# Editing an antibody against a Bacillales DUF5678 protein

The target was a DUF5678 domain-containing protein from Bacillales, or possibly one domain of it.

Target sequence: MNWEDVRQAFPKHWVLIEATGAYTNGQSERILEEITPLKKFSNSPEAMRAYQEIHREEPNRELYVLHTSRKRPNIIEKKRVGVRR

Starting antibody Fv, with its heavy (H:) and light (L:) chains each numbered sequentially: VH: QVQLVQSGAEVKKPGSSVKVSCKASGGNFSELVISWVRQAPGQGLEWMGGINVSLEYQNYAQKFQGRVTITADESTSTAYMELSSLRSEDTAVYYCARPTYISSSSTGGRFYVMDIWGQGTTVTVSS VL: QSALTQPASVSASPGQSITISCTGTSSDVRLLDYISWYQQHPGKAPKLLIFDVSRRPSGVSHRFSGSKSGNTASLTISGLQAEDEADYYCSSYTGNMKHVFGTGTKVTVL

Structure prediction before any mutation:
């Protein structure tokens, strides 16, 4: 699914999604090409708790909590401040 | 471990509907995806559709769109597949399966694989 | 609707090795990134043999191996036994809960 497919399937929801296909463009924007929706919620505290439970067990999974009212994910990959290489 | 037990064989007339059940035991039913796959006599496997129980979200193969309805009842841990407007070519064995969500060791991507299958339900459509 | 093509049948004698091909019908080779293989004996549900191209589930014999090259995935059965006589299907996950099955191959042990 792309993001528009997720928005149409789960309107007016907070969603916990996994990026199962993504890349970072030349402007540091994370582009989600393939999305697997994992859970839906009516409020952000529940969505964030679900994210934290998975992230604790599997920190390397690319997970996001987004509201489906957003037309674009607008995910910016930040540079790591503590890494000097 | 999840186990899937399906309802018994059915004989139906053309133009009627059939509703096959798939009861899950073991694991958390609300976290399951359930897929439905059919096999006509002497033919290959054909994916019909699936449901993500917690998302209350279904997707159907285009061939069955408008004739198939997949539902779940969390109180009984049971998924259902209903096929309407039955024809003789709908005579088949109908399987439910539980896809497992796993990571690829080579690409790091994640995907589903059907590792748990029900025993199958034979549906015969004849006049 | 099947984007995956297999030979209709393959046969060999006990102890020999066979290879079953699974070829994508589109130019998108990503269809084969997550290929799985299922064994089905007559009157039985399919059984998972191979997933993620080459990985074996617990309890599946090392006689079964999987690989891919280009737009073709392969299942190899070494040391062929009478119990290997069955139908074999490749399958791919295409996102959004969708699965595609190959056309199926009947293996006959002579």
């Amino acid at each position: 699914m792309n993001w528009e497919d997720v928005r149409q399937a789960f309107p007016k929801h907070w969603v916990l999604i996994e990026a199962t296909g993504a890349y970072t463009n030349g402007q540091s924007e994370r582009i989600l090409e393939e999305i697997t929706p994992l859970k839906k919620f009516s409020n952000s505290p529940e969505a964030m708790r679900a994210y934290q439970e998975i992230h604790r067990e599997e920190p390397n999974r690319e997970l996001y909590v987004l509201h489906t009212s957003r037309k674009r994910p607008n995910i910016i990959e930040k540079k790591r401040v503590g890494v000097r290489r | 471990q999840v186990q899937l037990v399906q309802s018994g064989a059915e004989v139906k007339k053309p133009g009627s509907s059939v509703k096959v059940s798939c009861k899950a035991s073991g694991g958390n039913f609300s976290e399951l995806v359930i897929s439905w796959v059919r096999q006509a006599p002497g033919q290959g496997l054909e994916w019909m559709g699936g449901i993500n129980v917690s998302l209350e979200y279904q997707n159907y193969a285009q061939k069955f769109q408008g004739r198939v309805t997949i539902t779940a009842d969390e109180s009984t841990s049971t998924a259902y597949m209903e096929l309407s407007s039955l024809r003789s070519e709908d005579t088949a064995v109908y399987y439910c399966a539980r896809p497992t969500y796993i990571s690829s060791s080579s690409t790091g991507g994640r995907f589903y694989v059907m590792d748990i299958w029900g025993q199958g339900t034979t549906v015969t459509v004849s006049s | 609707q099947s984007a995956l093509t297999q030979p209709a049948s393959v046969s060999a004698s006990p102890g020999q090795s066979i290879t079953i091909s699974c070829t994508g019908t589109s130019s998108d080779v990503r269809l084969l990134d997550y290929i799985s293989w299922y064994q089905q004996h007559p009157g039985k549900a399919p059984k998972l043999l191979i997933f993620d191209v080459s990985r074996r589930p617990s309890g599946v014999s090392h006689r079964f191996s999987g690989s891919k090259s280009g737009n073709t995935a392969s299942l190899t059965i070494s040391g062929l036994q009478a119990e290997d006589e069955a139908d074999y299907y490749c399958s791919s996950y295409t996102g959004n809960m969708k699965h595609v099955f190959g056309t199926g191959t009947k293996v006959t042990v002579l």

All structures and binding effects here are model predictions, and experiments might show something different.

## CDR-H3 near the target's E62

The first mutant, H:G109K, was predicted to improve binding by a large margin. The glycine, in CDR-H3, had made no lasting contact with the target. Lysine reached far enough to lie against T20 and form a salt bridge with E62 (residues without a chain prefix are the target's). It also came near the positively charged R30, but the new packing and charge pairing apparently outweighed that repulsion. This mutant became the current lead.

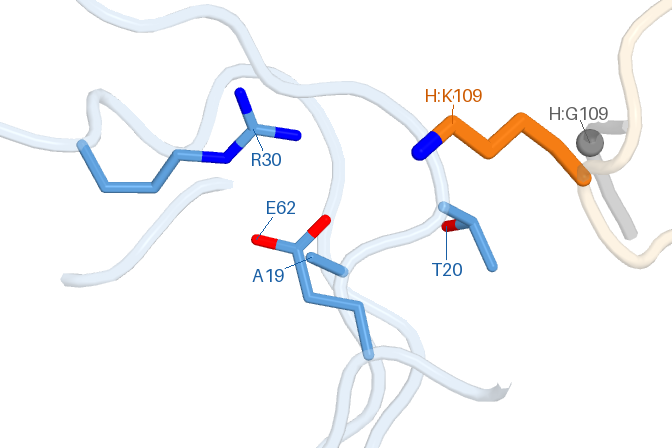
H:G109K beside the target's A19, T20, R30 and E62, with the old side chain in gray, the new one in orange and target residues in blue. These views use one predicted model apiece and draw its polar contacts as dashes; the discussion ignores those that don't recur across predictions.

## CDR-H2, CDR-L3 and the central strands

H:S54A + L:N96F was strongly disfavored by the calculation. In CDR-H2, alanine only grazed L38 and K40, as serine had. In CDR-L3, phenylalanine kept the asparagine's contact with M1 and added T36 and P37. More contact did not make a better design, and the contacts leave the loss unexplained. Both edits removed a polar group, but either could have been responsible.

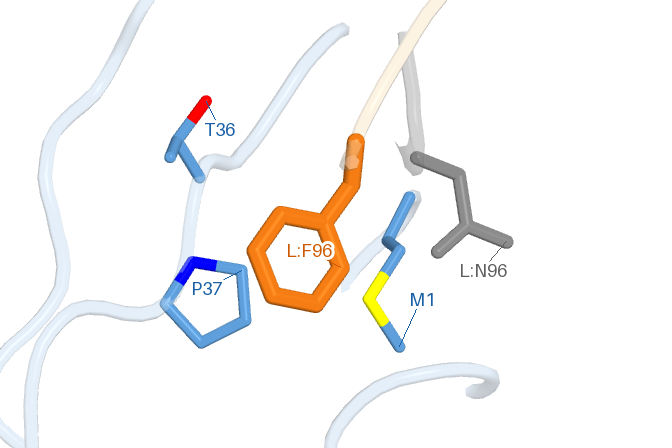
L:N96F with the target's M1, T36 and P37.

For H:Y101K, the predicted effect was strongly negative. This CDR-H3 tyrosine had donated a hydrogen bond to E18 while resting against E18, T36 and L38, all on target strands. Lysine might seem a natural partner for a glutamate, yet the mutant could not be placed reliably on the target. A flexible, charged chain was probably a poor substitute for a ring that offered both a broad face and a well-placed hydroxyl.

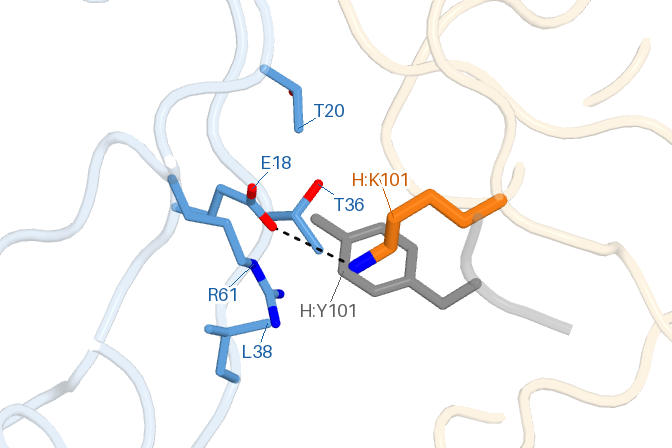
H:Y101K with the target's E18, T20, T36, L38 and R61.

H:Y57W was predicted to impair binding severely. The CDR-H2 tyrosine had sat against M1, A9 and F10. Tryptophan kept M1 and F10 but traded A9 for P37, and the changes spread. H:E31 gained packing and a salt bridge with K39, and H:S54 gained a hydrogen bond to the backbone of L38. Meanwhile, H:L55 lost its backbone hydrogen bond with K40, and L:N96 lost touch with M1. The larger ring seems to have shifted the antibody into a less favorable fit.

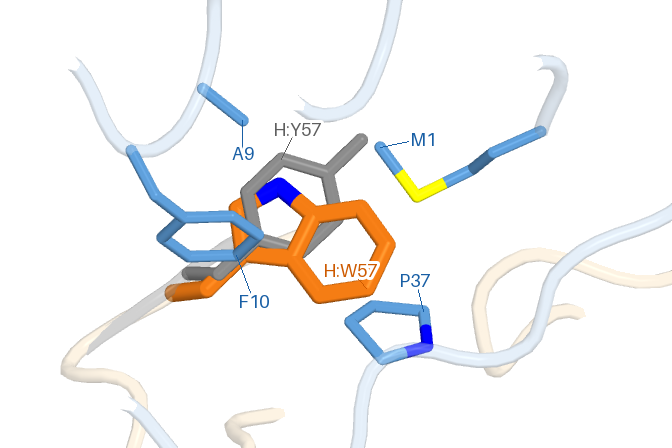
H:Y57W with the target's M1, A9, F10 and P37.

The calculation heavily disfavored H:L55R + H:Y101I. The CDR-H2 leucine had nestled among F10, P37, L38, K39 and K40, with a backbone hydrogen bond to K40. Arginine would bring positive charge to a partly hydrophobic patch bordered by lysines, while isoleucine could not replace the tyrosine's hydrogen bond to E18. No trustworthy complex emerged, and the blame could not be divided between the edits.

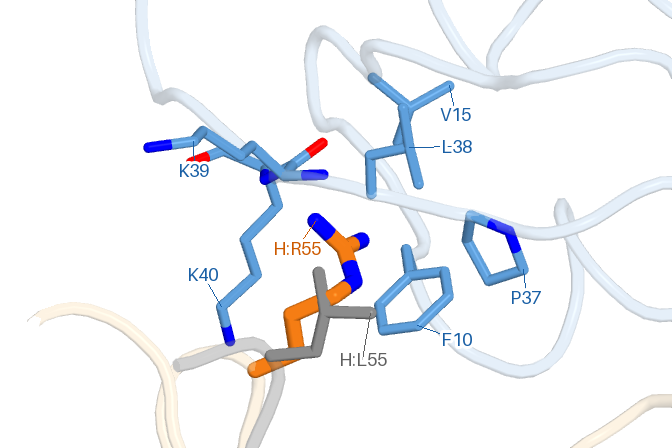
H:L55R, laid onto the earlier design's pose, with the target's F10, V15, P37, L38, K39 and K40.

H:L55D + L:N96Y also had a large negative predicted effect, and its binding geometry was uncertain. Aspartate could in principle complement K39 and K40, but it would give up leucine's nonpolar surface against F10, P37 and L38. Like arginine, it may have been too polar for that patch. The tyrosine, a bulkier replacement for the asparagine beside M1, could also have contributed.

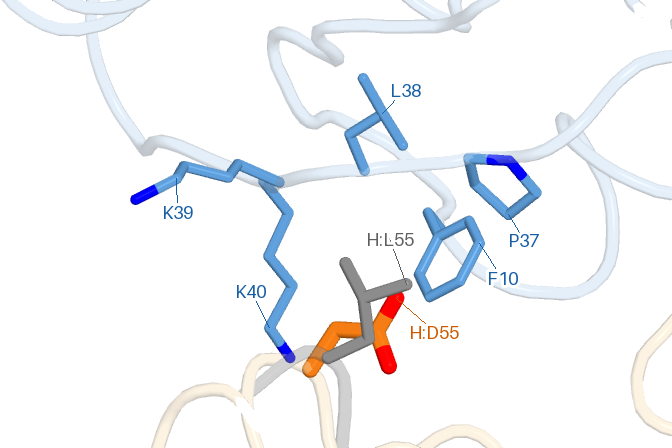
H:L55D, laid onto the earlier design's pose, with the target's F10, P37, L38, K39 and K40.

## CDR-H3 around E18, R61 and T36

H:P99D + H:R110Y was predicted to improve binding. The arginine had formed salt bridges with E18 and E58, but it also pressed against R61, a like charge. Tyrosine kept the packing with E18 and R61 and hydrogen-bonded to E58. A neutral, polar ring plausibly suited this mixture of charges better, even without the salt bridges.

Neither proline nor aspartate at H:99 made steady contact with the target, though the swap could have altered the shape or flexibility of CDR-H3. The gain therefore belonged to the pair. Both edits joined H:G109K in the current lead.

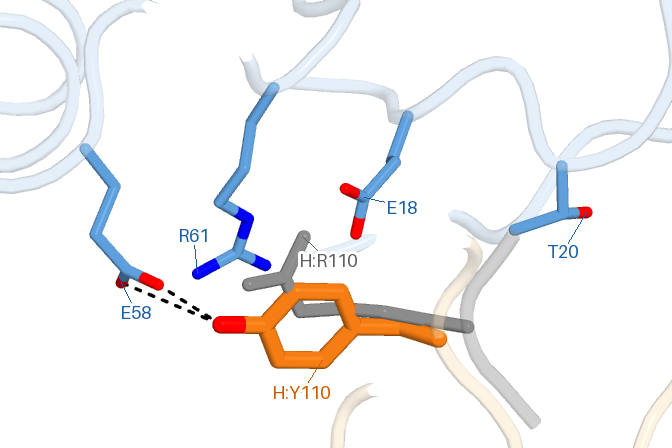
H:R110Y with the target's E18, T20, E58 and R61.

The predicted effect of H:Y112G was sharply negative. This CDR-H3 tyrosine had only brushed T36, yet without it the antibody had no dependable placement. So slight a contact does not explain the result. The ring may have supported the loop or its packing against the light chain, something glycine could not do.

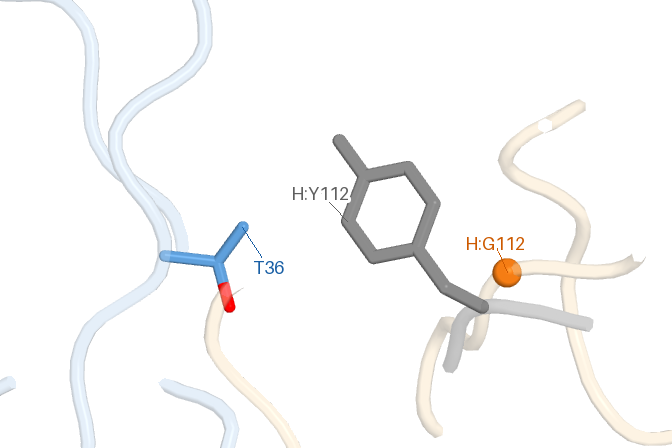
H:Y112G with the target's T36.

H:Y110I was strongly disfavored by the calculation. Isoleucine touched E18 and T20, giving up the tyrosine's contact with R61 and its hydrogen bond to E58. Elsewhere in the loop, H:S103 hydrogen-bonded to E18 and met R61, and H:S105 reached N60. H:K109 moved away from R30 but also lost its salt bridge with E62. The shorter, branched side chain apparently let the loop settle differently, and the new serine contacts did not compensate.

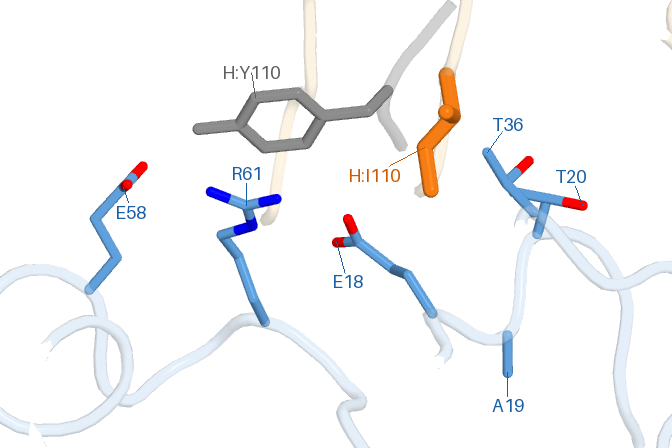
H:Y110I with the target's E18, A19, T20, T36, E58 and R61.

## The rim and the strands under CDR-H3

H:S54R + H:Y112E was predicted to impair binding greatly. The original residues had only light contacts, serine with K40 and tyrosine with T36, and the mutant's position on the target was unresolved. Arginine may have been repelled by the nearby lysines, while glutamate, like glycine before it, removed the ring at H:112. Either explanation remained possible.

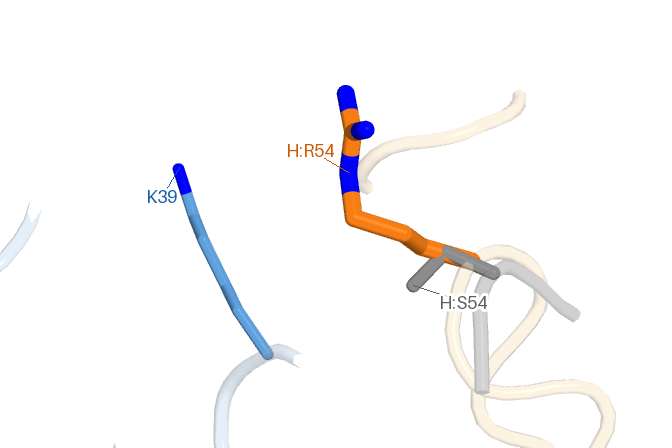
H:S54R with the target's K39.

With H:Y101D, the predicted effect was again strongly negative, and no reliable complex was found. In the current lead, the tyrosine still hydrogen-bonded to E18 and covered T36 and L38. Aspartate was short and would put a negative charge near E18. Since lysine had also fared badly, the loss of the tyrosine itself was a likelier common cause than the sign of the charge.

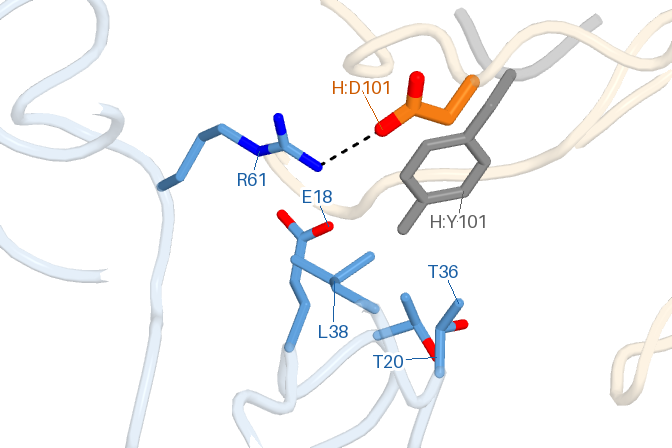
H:Y101D with the target's E18, T20, T36, L38 and R61.

The calculation disfavored H:S54A + H:K109G by a wide margin. Alanine skimmed K40 just as serine had. Restoring glycine at H:109 removed the salt bridge with E62 and left only a faint contact with T20, and the neighboring H:Y110 lost its hydrogen bond to E58. This agreed with the earlier gain from lysine alone, although a cost from H:S54A could not be excluded.

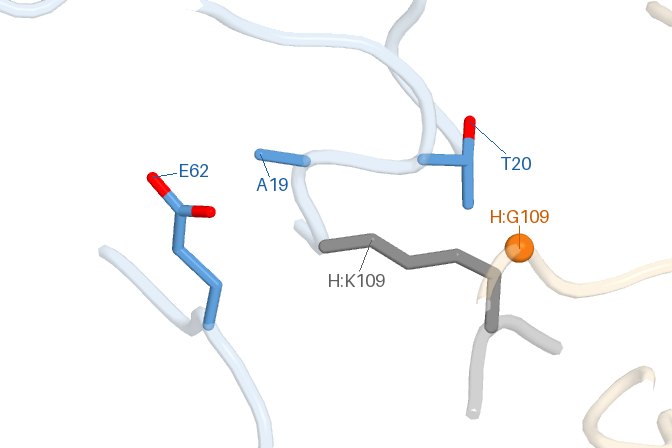
H:K109G with the target's A19, T20 and E62.

H:Y101R was predicted to impair binding substantially. Arginine offers a flat end group and hydrogen-bond donors that might have paired with E18, but this mutant had no convincing placement either. Those features apparently could not reproduce the tyrosine's fit over T36 and L38, and the added charge may have been unwelcome near R61.

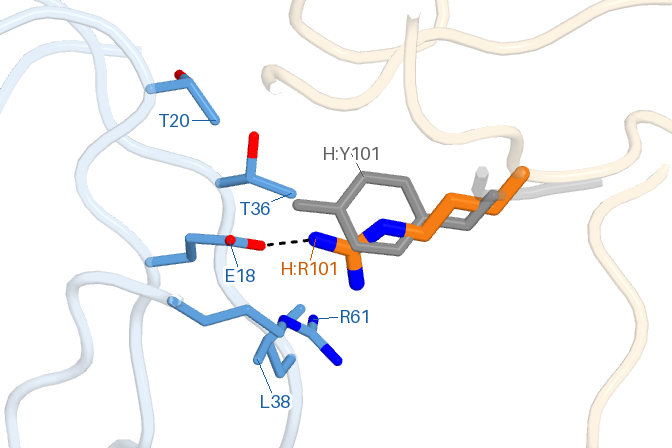
H:Y101R with the target's E18, T20, T36, L38 and R61.

## CDR-L3 and its CDR-H3 neighbors

For L:G95W, the predicted effect was essentially neutral. Glycine in CDR-L3 had made only glancing contact with E34, whereas tryptophan lay against both T20 and E34. There seemed to be room for a large ring, but this fairly polar surface may have offered little reward for covering it. The edit was not carried forward.

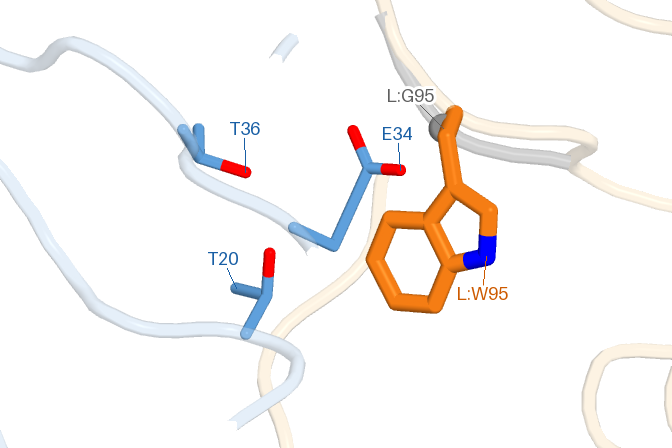
L:G95W with the target's T20, E34 and T36.

H:Y101L + L:G95Q was heavily disfavored by the calculation, which left the binding arrangement uncertain. Leucine preserved hydrophobic character near T36 and L38 but had neither a ring nor a donor for E18. Because L:95 had tolerated tryptophan and H:101 had tolerated nothing tried, the leucine was the likelier cause, though glutamine was never tested alone.

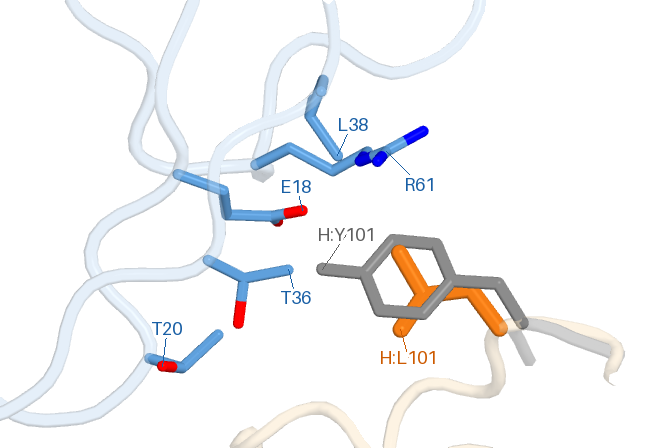
H:Y101L with the target's E18, T20, T36, L38 and R61.

H:Y101V + H:Y110F had a large negative predicted effect and could not be positioned with confidence. Valine removed the ring over T36 and L38 along with the hydroxyl that bonded to E18. Phenylalanine kept a ring at H:110 but lacked the hydroxyl for E58. Given how poorly other replacements of H:Y101 had done, this mutant could not show whether the hydroxyl at H:110 mattered on its own.

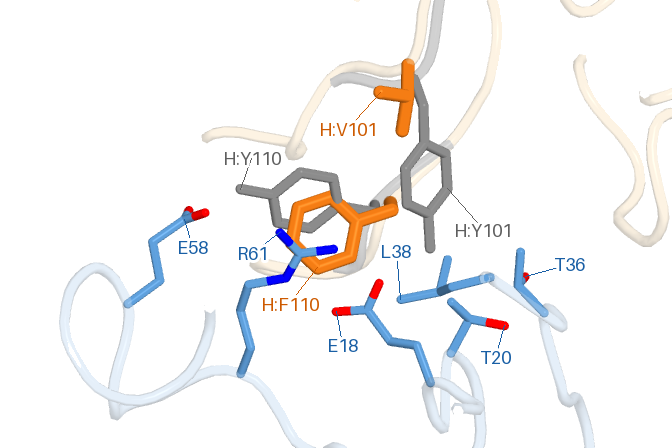
H:Y101V + H:Y110F, laid onto the earlier design's pose, with the target's E18, T20, T36, L38, E58 and R61.

## The whole interface

The best design overall carried H:P99D + H:G109K + H:R110Y. It was predicted to bind far better than the starting antibody, and its interface was modelled with confidence.

Final sequence: VH: QVQLVQSGAEVKKPGSSVKVSCKASGGNFSELVISWVRQAPGQGLEWMGGINVSLEYQNYAQKFQGRVTITADESTSTAYMELSSLRSEDTAVYYCARDTYISSSSTGKYFYVMDIWGQGTTVTVSS VL: QSALTQPASVSASPGQSITISCTGTSSDVRLLDYISWYQQHPGKAPKLLIFDVSRRPSGVSHRFSGSKSGNTASLTISGLQAEDEADYYCSSYTGNMKHVFGTGTKVTVL

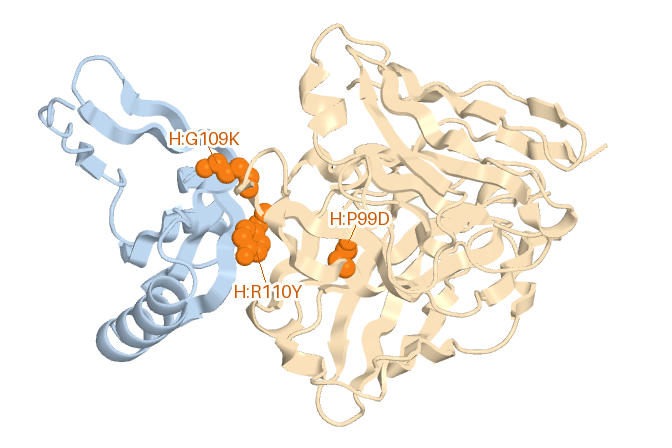
The whole final complex, with the target in pale blue, the antibody in pale orange and the side chains that differ from the start as orange spheres.

Against this target, the predictions favor an interface carried mainly by the heavy chain. In CDR-H3, they favor tyrosine at H:101 to bond with E18 and cover T36 and L38, and a long, positive lysine at H:109 to reach across T20 to E62. At H:110 they favor a neutral, hydrogen-bonding ring among E18, E58 and R61, with the caveat that this tyrosine arrived together with H:D99. H:Y112 appears worth keeping despite its minimal contact.

In CDR-H2, the favored design keeps hydrophobic H:L55 against F10 and the P37 to K40 stretch, and H:Y57 against M1, A9 and F10. The acidic H:E56, which was never varied, pairs with K40. The light chain adds a modest contact between L:N96 and M1.

The predictions argue against charged replacements at H:101, tryptophan at H:57, isoleucine at H:110 and glycine at H:112. Less certainly, since these came only in paired edits, they also argue against charge at H:55, aliphatic residues at H:101, changes to H:S54 and aromatic rings at L:96. Extra bulk alone brought no predicted gain, and the favored side chains were those that combined packing with a suitable polar partner on the target.